Q: A tryptophan sits on one of the strands at this site. What protein does it belong to?

A: The target is the transposase InsH N-terminal domain-containing protein from Bordetella genomosp. 13, possibly just one domain of it. The structures and binding outcomes here are computational estimates, and none has been measured.

Q: Here is the target sequence: MTVEDLQDRFLEIAEIAARQEVWVEGRDGRPAYLMVSHSALQQRIAPMLRTIPADHPLAAVRRHIDAVVDPQLLGDIGQTRDEISVRDADAMLRLVAFRALVLQILYSFRTQRCLAEDVAYNLLFRWFYGDQYLLYVPPCAAEIEATLAELKDEVDVGNLLLGAIAVAERAMSPDAAHFTIHGELVAQWCPPH

And here is the starting design, a 63-residue minibinder: MLEIILFNFDDDADTDELNFLDGGGRPRGSVVVPIDPDDSPETRRQKVADAFRAALRAREAAA

Co-folded model of the target and the binder:
């Protein structure tokens, strides 16, 4: 199967990809694309998802970020309901970077590098970045740090962050202290008026 | 270089999504196609196919 085949018969090939991974060769005969459906991804990660407690406070935080924060991180240009939206790599990196900042604060990681070391072995944190990161390698600490530096200039990350922290605090169980809030980092992103 | 095309066609969602990831799974871009509830299933699928074809051709031309 070639890139030309994919361009000409996308829907037919997507039906195949709903059941199995599809390899697409470039003009040189070497692999260019791997097609994966979301449903096939969900089937592959289902055993790992079952190890994540459904009532874990991070689940509430992730639902809030997915629904409320992500649209704001993508910007107004990408929010037109009636038109095709094209997002670049920087826009998608903003989504992961915000989640990484939330984890750094909720678990008091000193640096994004310290967090990234834990993410390499922690299914809960990889899941919090996004379902695909249970299988694939997430952005590295340097990419996250660069993206967060840009976000301070373009989006009111402080307000978005306070909202996510409030969800985390409301979701905590009296029986388990899941978080130790990094107060200095919160103050850095959310300075007083 | 190998890229991953992660696509999501959820009948319960407002959009169909196509995500381009690098070989390590890092985000490289996406195309989000709104679902018009007045469209037939055939029209919906054709809109996605057209948007994907355009995005794929643009990515191939840039390579």
């Amino acid at each position: 199967m070639t890139v030309e085949d994919l361009q000409d018969r996308f829907l037919e090939i997507a039906e195949i990809a709903a059941r199995q991974e599809v390899w697409v060769e470039g003009r040189d005969g070497r692999p260019a694309y791997l097609m994966v459906s979301h449903s096939a991804l969900q089937q592959r990660i289902a055993p790992m998802l079952r190890t994540i407690p459904a009532d874990h406070p991070l689940a509430a935080v992730r639902r809030h970020i997915d629904a409320v924060v992500d649209p704001q991180l993508l910007g107004d240009i990408g929010q037109t309901r009636d038109e095709i939206s094209v997002r670049d790599a920087d826009a998608m990196l903003r989504l992961v970077a915000f989640r990484a900042l939330v984890l750094q604060i909720l678990y008091s990681f000193r640096t994004q590098r310290c967090l990234a070391e834990d993410v390499a072995y922690n299914l809960l944190f990889r899941w919090f970045y996004g379902d695909q990161y249970l299988l694939y390698v997430p952005p590295c600490a340097a990419e996250i740090e660069a993206t967060l530096a840009e976000l301070k200039d373009e989006v009111d990350v402080g307000n978005l962050l306070l909202g996510a922290i409030a969800v985390a605090e409301r979701a905590m169980s009296p029986d388990a202290a899941h978080f130790t809030i990094h107060g200095e980092l919160v103050a850095q992103w959310c300075p007083p008026h | 270089m190998l890229e991953i095309i992660l696509f999501n066609f959820d009948d319960d969602a407002d959009t169909d999504e196509l995500n381009f990831l690098d070989g390590g799974g890092r985000p490289r871009g996406s195309v989000v196609v709104p679902i018009d509830p007045d469209d037939s299933p055939e029209t919906r699928r054709q809109k996605v196919a057209d948007a994907f074809r355009a995005a794929l051709r643009a990515r191939e031309a840039a390579a």

How do they meet?

A: The binder's first strand pairs with target residues A32 to V36, near that tryptophan, W23. Its third strand runs along target S85 to A89, and its helix lies against target V3 to L11.

Q: Start with S30Y. Binder S30, in the third strand, makes a backbone hydrogen bond with target R87 and rests against R87 and M92. What is the effect on affinity?

A: Predicted affinity shows no discernible change, so the starting design remains the current lead. Tyrosine keeps the same contacts, which suggests that there is room for a ring but little reward for it.

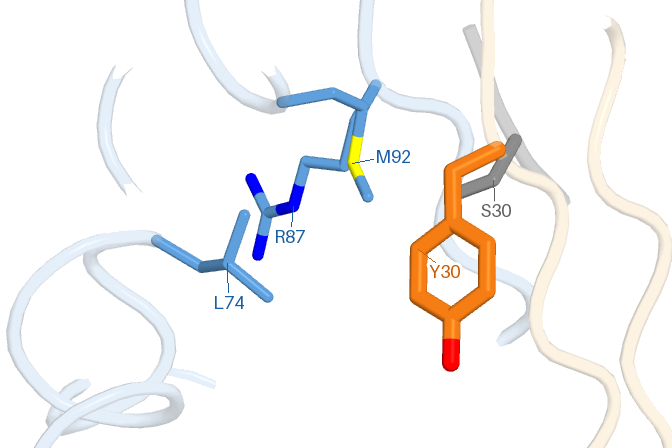
S30Y near target L74, R87 and M92, with the old side chain gray, the new one orange and target residues blue. Here and below, any dashes link polar atoms that lie close in one sampled model; the description keeps to bonds found in a majority of the models.

Q: Take L18R with G29A. Binder L18, in the second strand, contacts target F10, while G29 in the third only grazes R87, D88, A89 and M92. How do these changes alter the interaction?

A: The predicted interaction is diminished, and both are dropped. No reliable pose emerges, so the new contacts are unknown. A charge beside the hydrophobic F10 is a plausible cost, but neither change is tested alone.

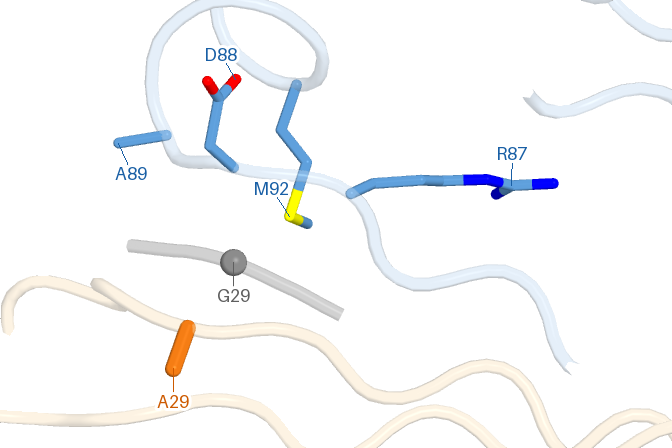
G29A, laid onto the earlier design's pose, with target R87, D88, A89 and M92.

Q: Now pair L2F with G29M. Binder L2, just before the first strand, touches target W23, P31, A32 and Y33, and G29 again makes only glancing contact. What happens to the bound state?

A: It is predicted to be stabilised, and this variant becomes the current lead. F2 keeps W23, P31 and A32 and trades Y33 for L34, while M29 reaches target V86. Both may cover more nonpolar surface, though their shares cannot be separated.

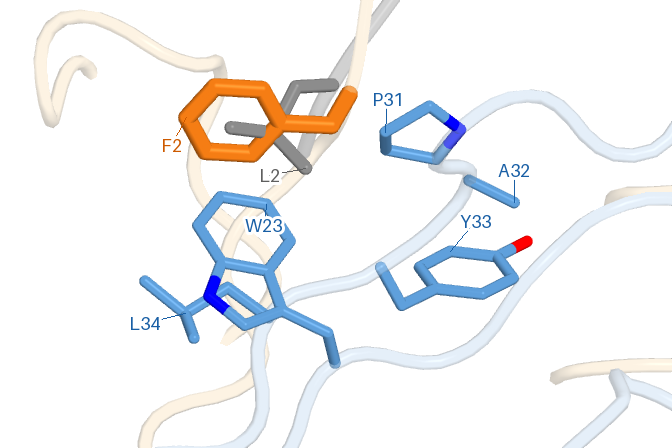
L2F among target W23, P31, A32, Y33 and L34.

Q: Binder E60, on the helix, hydrogen-bonds to target Y33. What does E60S do to affinity?

A: It has no discernible effect on computed affinity, and E60 stays. The shorter serine makes no steady contact with the target, so that hydrogen bond seems dispensable.

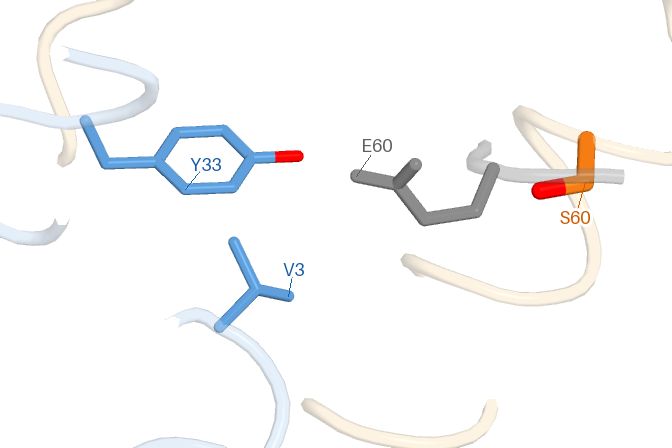
E60S with target V3 and Y33.

Q: Binder N8 ends the first strand, against target H38. Does N8S alter the interaction?

A: The modelled interaction is essentially unaltered, and the change is not kept. Serine also touches H38, so either small polar residue appears to serve.

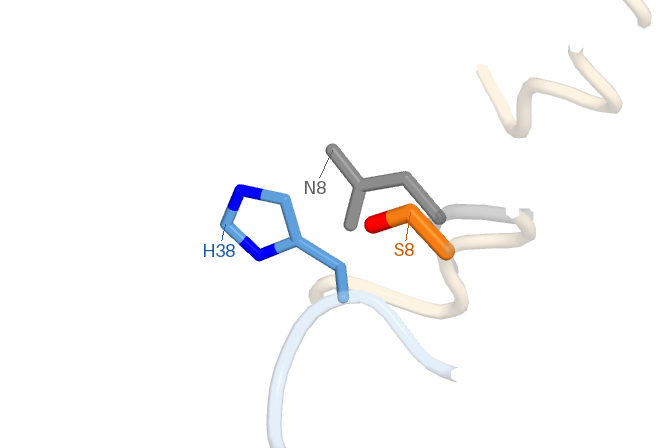
N8S beside target H38.

Q: Binder F2 lies against target W23, P31, A32 and L34. How would you characterise the impact of F2Y on the bound state?

A: The predicted bound state is about as stable as before, and F2 remains. Tyrosine meets the same residues, and its hydroxyl apparently adds little.

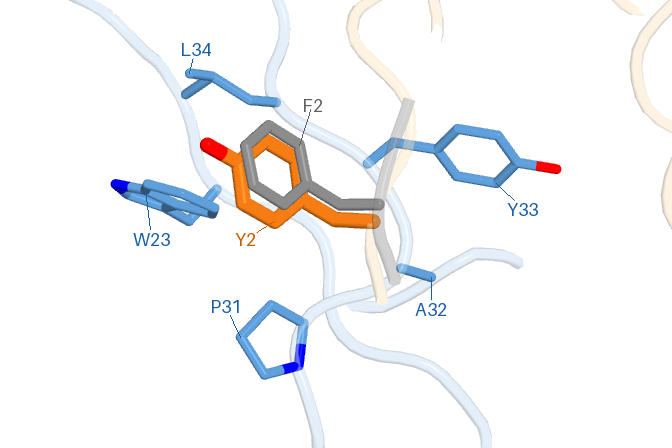
F2Y with target W23, P31, A32, Y33 and L34.

Q: Consider R26Q with R28F. Binder R26, in a loop, forms a salt bridge with target E143, and R28 bonds to A89 through the backbone. How does affinity respond?

A: Predicted affinity decreases, so both arginines stay. Q26 hydrogen-bonds to the backbone of target V137 and P138 and touches P139, but the salt bridge is gone. F28 keeps the bond to A89. The lost charge pair may be the cost, though R28F could contribute.

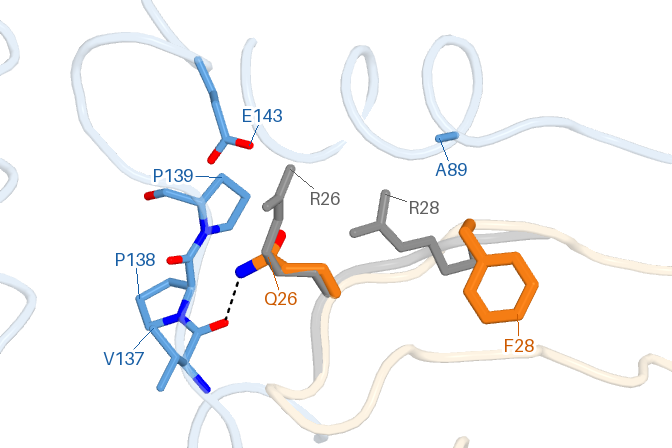
R26Q and R28F with target A89, V137, P138, P139 and E143.

Q: What about L6M with R53K? Binder L6, in the first strand, contacts target V36, L41 and Q132, and R53 on the helix hydrogen-bonds to the backbone of Q7.

A: The pair leaves the predicted interaction much as it is, and neither is adopted. M6 retains only L41, and K53 just brushes target Q7 and D8. The contacts do not explain why these losses cost so little.

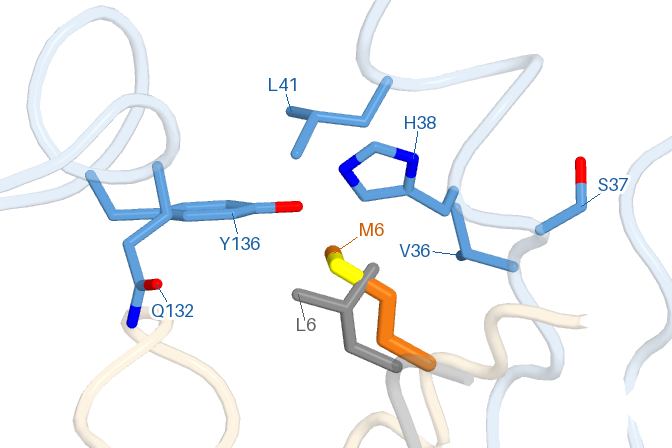
L6M with target V36, S37, H38, L41, Q132 and Y136.

Q: F9L and G24S both fall in binder loops. F9 touches target F10, and G24 shares a backbone hydrogen bond with V137. What is their impact on the bound state?

A: The modelled bound state is stabilised, and the current lead takes both. L9 still touches F10, while S24 keeps the bond and now also nestles against V137. That added contact may help, but so might the fit of leucine.

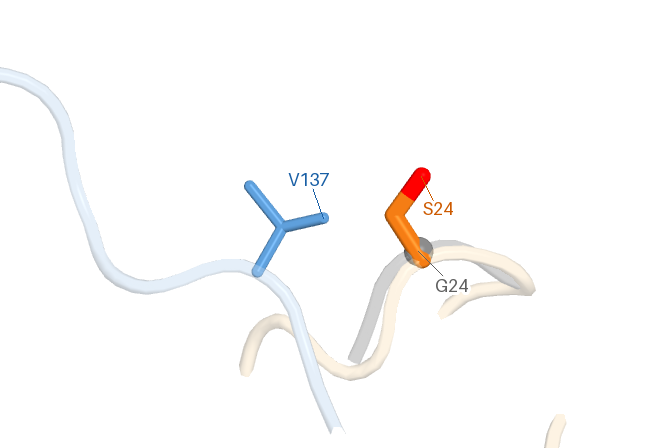
G24S beside target V137.

Q: Evaluate I5L with F52K. Binder I5 contacts target Y33 and pairs with the backbone of L34 and V36. F52, on the helix, lies against target L6 and F10.

A: Affinity is predicted to decrease, and both are discarded. L5 preserves its contacts and adds M35, whereas K52 keeps F10 but loses target L6. A charge in place of a ring on this hydrophobic patch is the likelier cause, although it is not isolated.

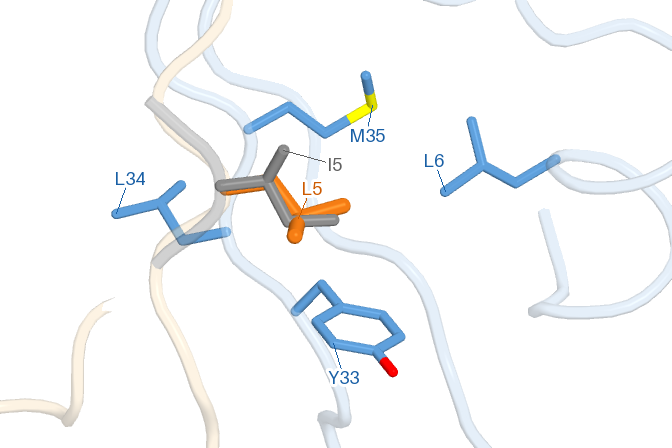
I5L with target L6, Y33, L34 and M35.

Q: Binder F7 sits among target A14, A17, M35, V36 and S37, with backbone bonds to V36 and H38. F20, in the second strand, touches Y33. How do F7L and F20Y alter the interaction?

A: The predicted interaction is greatly diminished, and both phenylalanines stay. There is no trustworthy pose to inspect. Leucine may underfill the space between the target's helix and strand, or the new hydroxyl at position 20 may be poorly accommodated.

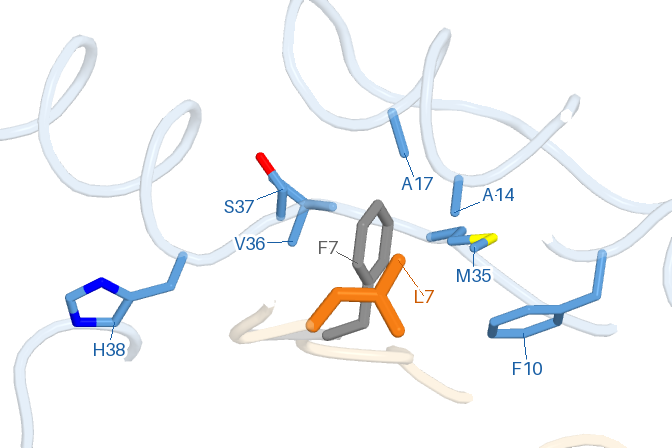
F7L with target F10, A14, A17, M35, V36, S37 and H38.

Q: Try F2V with V48E. Binder F2 covers target W23, P31, A32 and L34, and V48 on the helix scarcely reaches L11. What becomes of the bound state?

A: It is strongly destabilised in the prediction, so the current lead stands. V2 keeps those neighbours and adds Y33, and E48 now presses on L11, so lost contacts at these positions do not explain it. Valine may cover the patch less fully, or glutamate may put a charge in nonpolar surroundings.

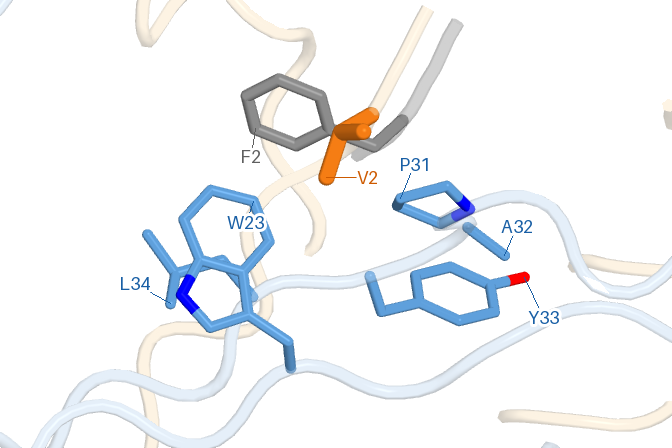
F2V with target W23, P31, A32, Y33 and L34.

Q: Binder S40 is in a loop with no steady target contact. Does S40T affect affinity?

A: There is no discernible effect on predicted affinity, and S40 is retained. Threonine makes no lasting contact either, which probably accounts for that.

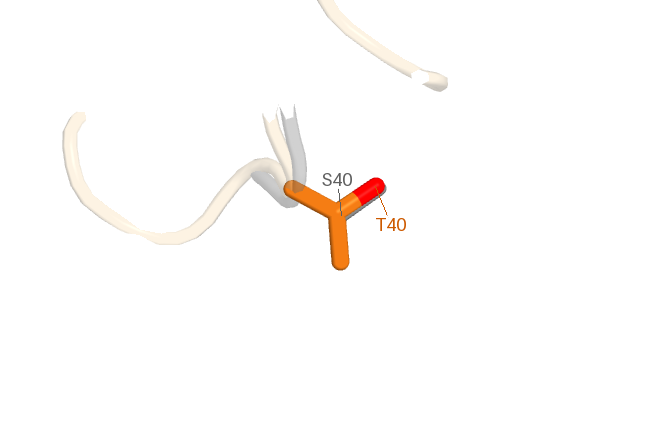
S40T, with no target residue close enough to be drawn.

Q: Combine S30R with R53H. Binder S30 bonds to the backbone of target R87 and touches R87 and M92, while R53 bonds to the backbone of Q7. How does the interaction change?

A: The computed interaction is diminished, and neither is kept. Both hydrogen bonds survive and H53 leans on Q7, but R30 stops packing against R87, and binder L56 loses target L6 and Y33. Since tyrosine is tolerated at position 30, repulsion from R87 seems likelier than bulk, though H53 may share the blame.

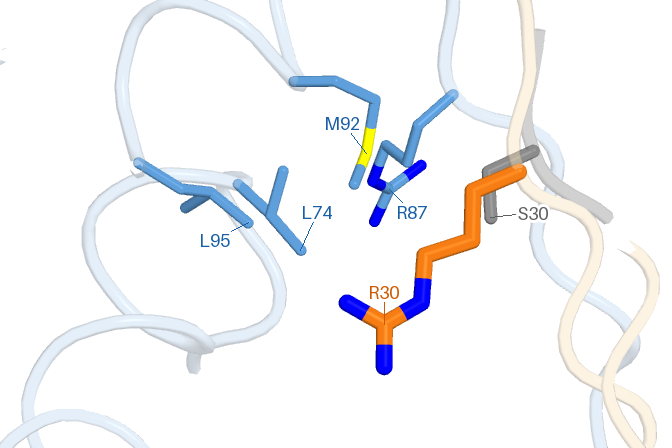
S30R with target L74, R87, M92 and L95.

Q: Binder I35, in the loop after the third strand, has no steady hold on the target. What is the impact of I35R on the bound state?

A: The bound state is predicted to be stabilised, making this the current lead. R35 has no steady contact either, so the contacts offer no explanation. Longer-range attraction to target D82 and E83, which binder P34 touches, is one possibility.

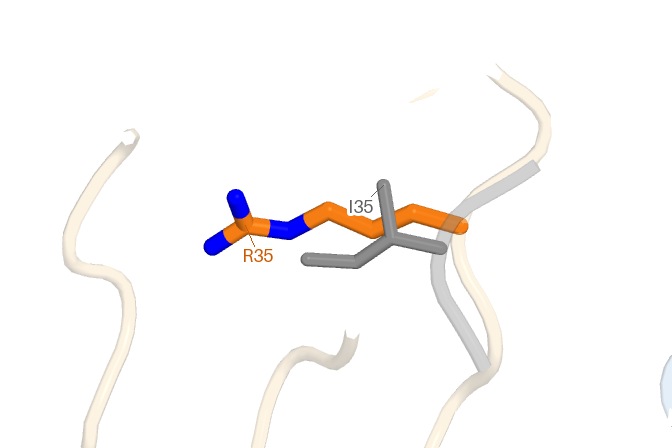
I35R, with no target residue near enough to be drawn.

Q: E3H and I4F lie in the binder's first strand. E3 pairs with the backbone of target A32 and L34 and touches Y33, while I4 contacts V36 and Y136. What is the effect on affinity?

A: Predicted affinity decreases sharply, and both are rejected. H3 keeps the contacts of E3, but F4 gives up V36 and Y136 for L34. The ring may not fit where isoleucine does, although an effect of H3 cannot be excluded.

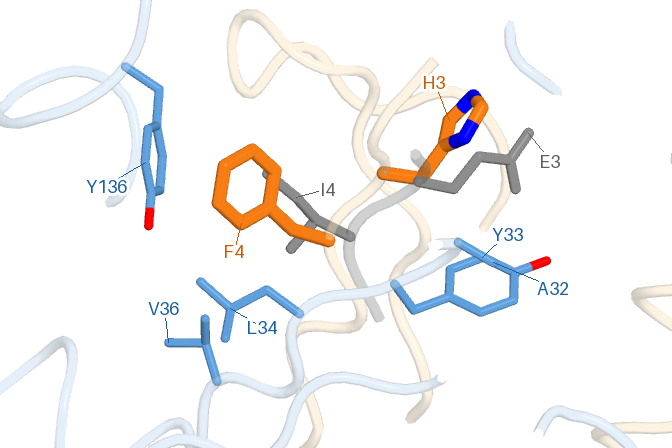
E3H and I4F with target A32, Y33, L34, V36 and Y136.

Q: Which design comes out best overall?

A: The one carrying L2F, F9L, G24S, G29M and I35R, which is predicted to bind far better than the start, with a confidently modelled interface. Its sequence is: MFEIILFNLDDDADTDELNFLDGSGRPRMSVVVPRDPDDSPETRRQKVADAFRAALRAREAAA

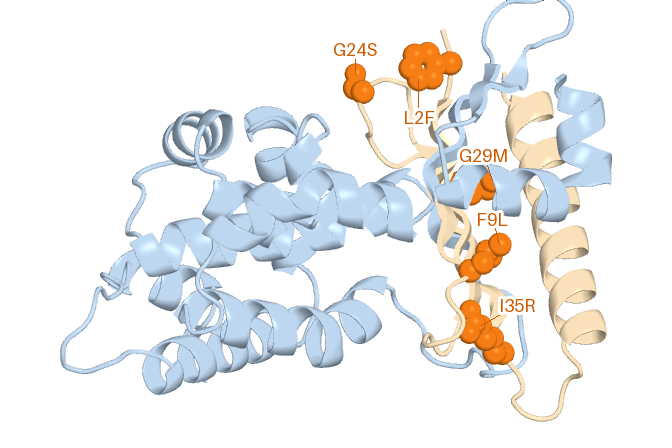
The final complex, with the target pale blue, the binder pale orange and side chains that differ from the start as orange spheres.

Q: So what does this target want from a binder?

A: The predictions favor backbone pairing along target A32 to H38 and S85 to A89, backed by nonpolar side chains. On the binder, that means phenylalanine or tyrosine at position 2 against target W23, isoleucine at 4, phenylalanine at 7, and hydrophobic residues at 9, 18 and 52 around target F10. They also favor M29 against target V86, S24 against V137, R26 paired with E143, and R35, which makes no steady contact. Binder positions 8, 40 and 60 tolerate small polar replacements.

The predictions argue against placing charges beside target F10 and L11, putting arginine next to target R87, removing the salt bridge, shrinking binder position 2 or 7, or enlarging position 4. Each of those warnings comes from a pair of changes, so each remains an inference.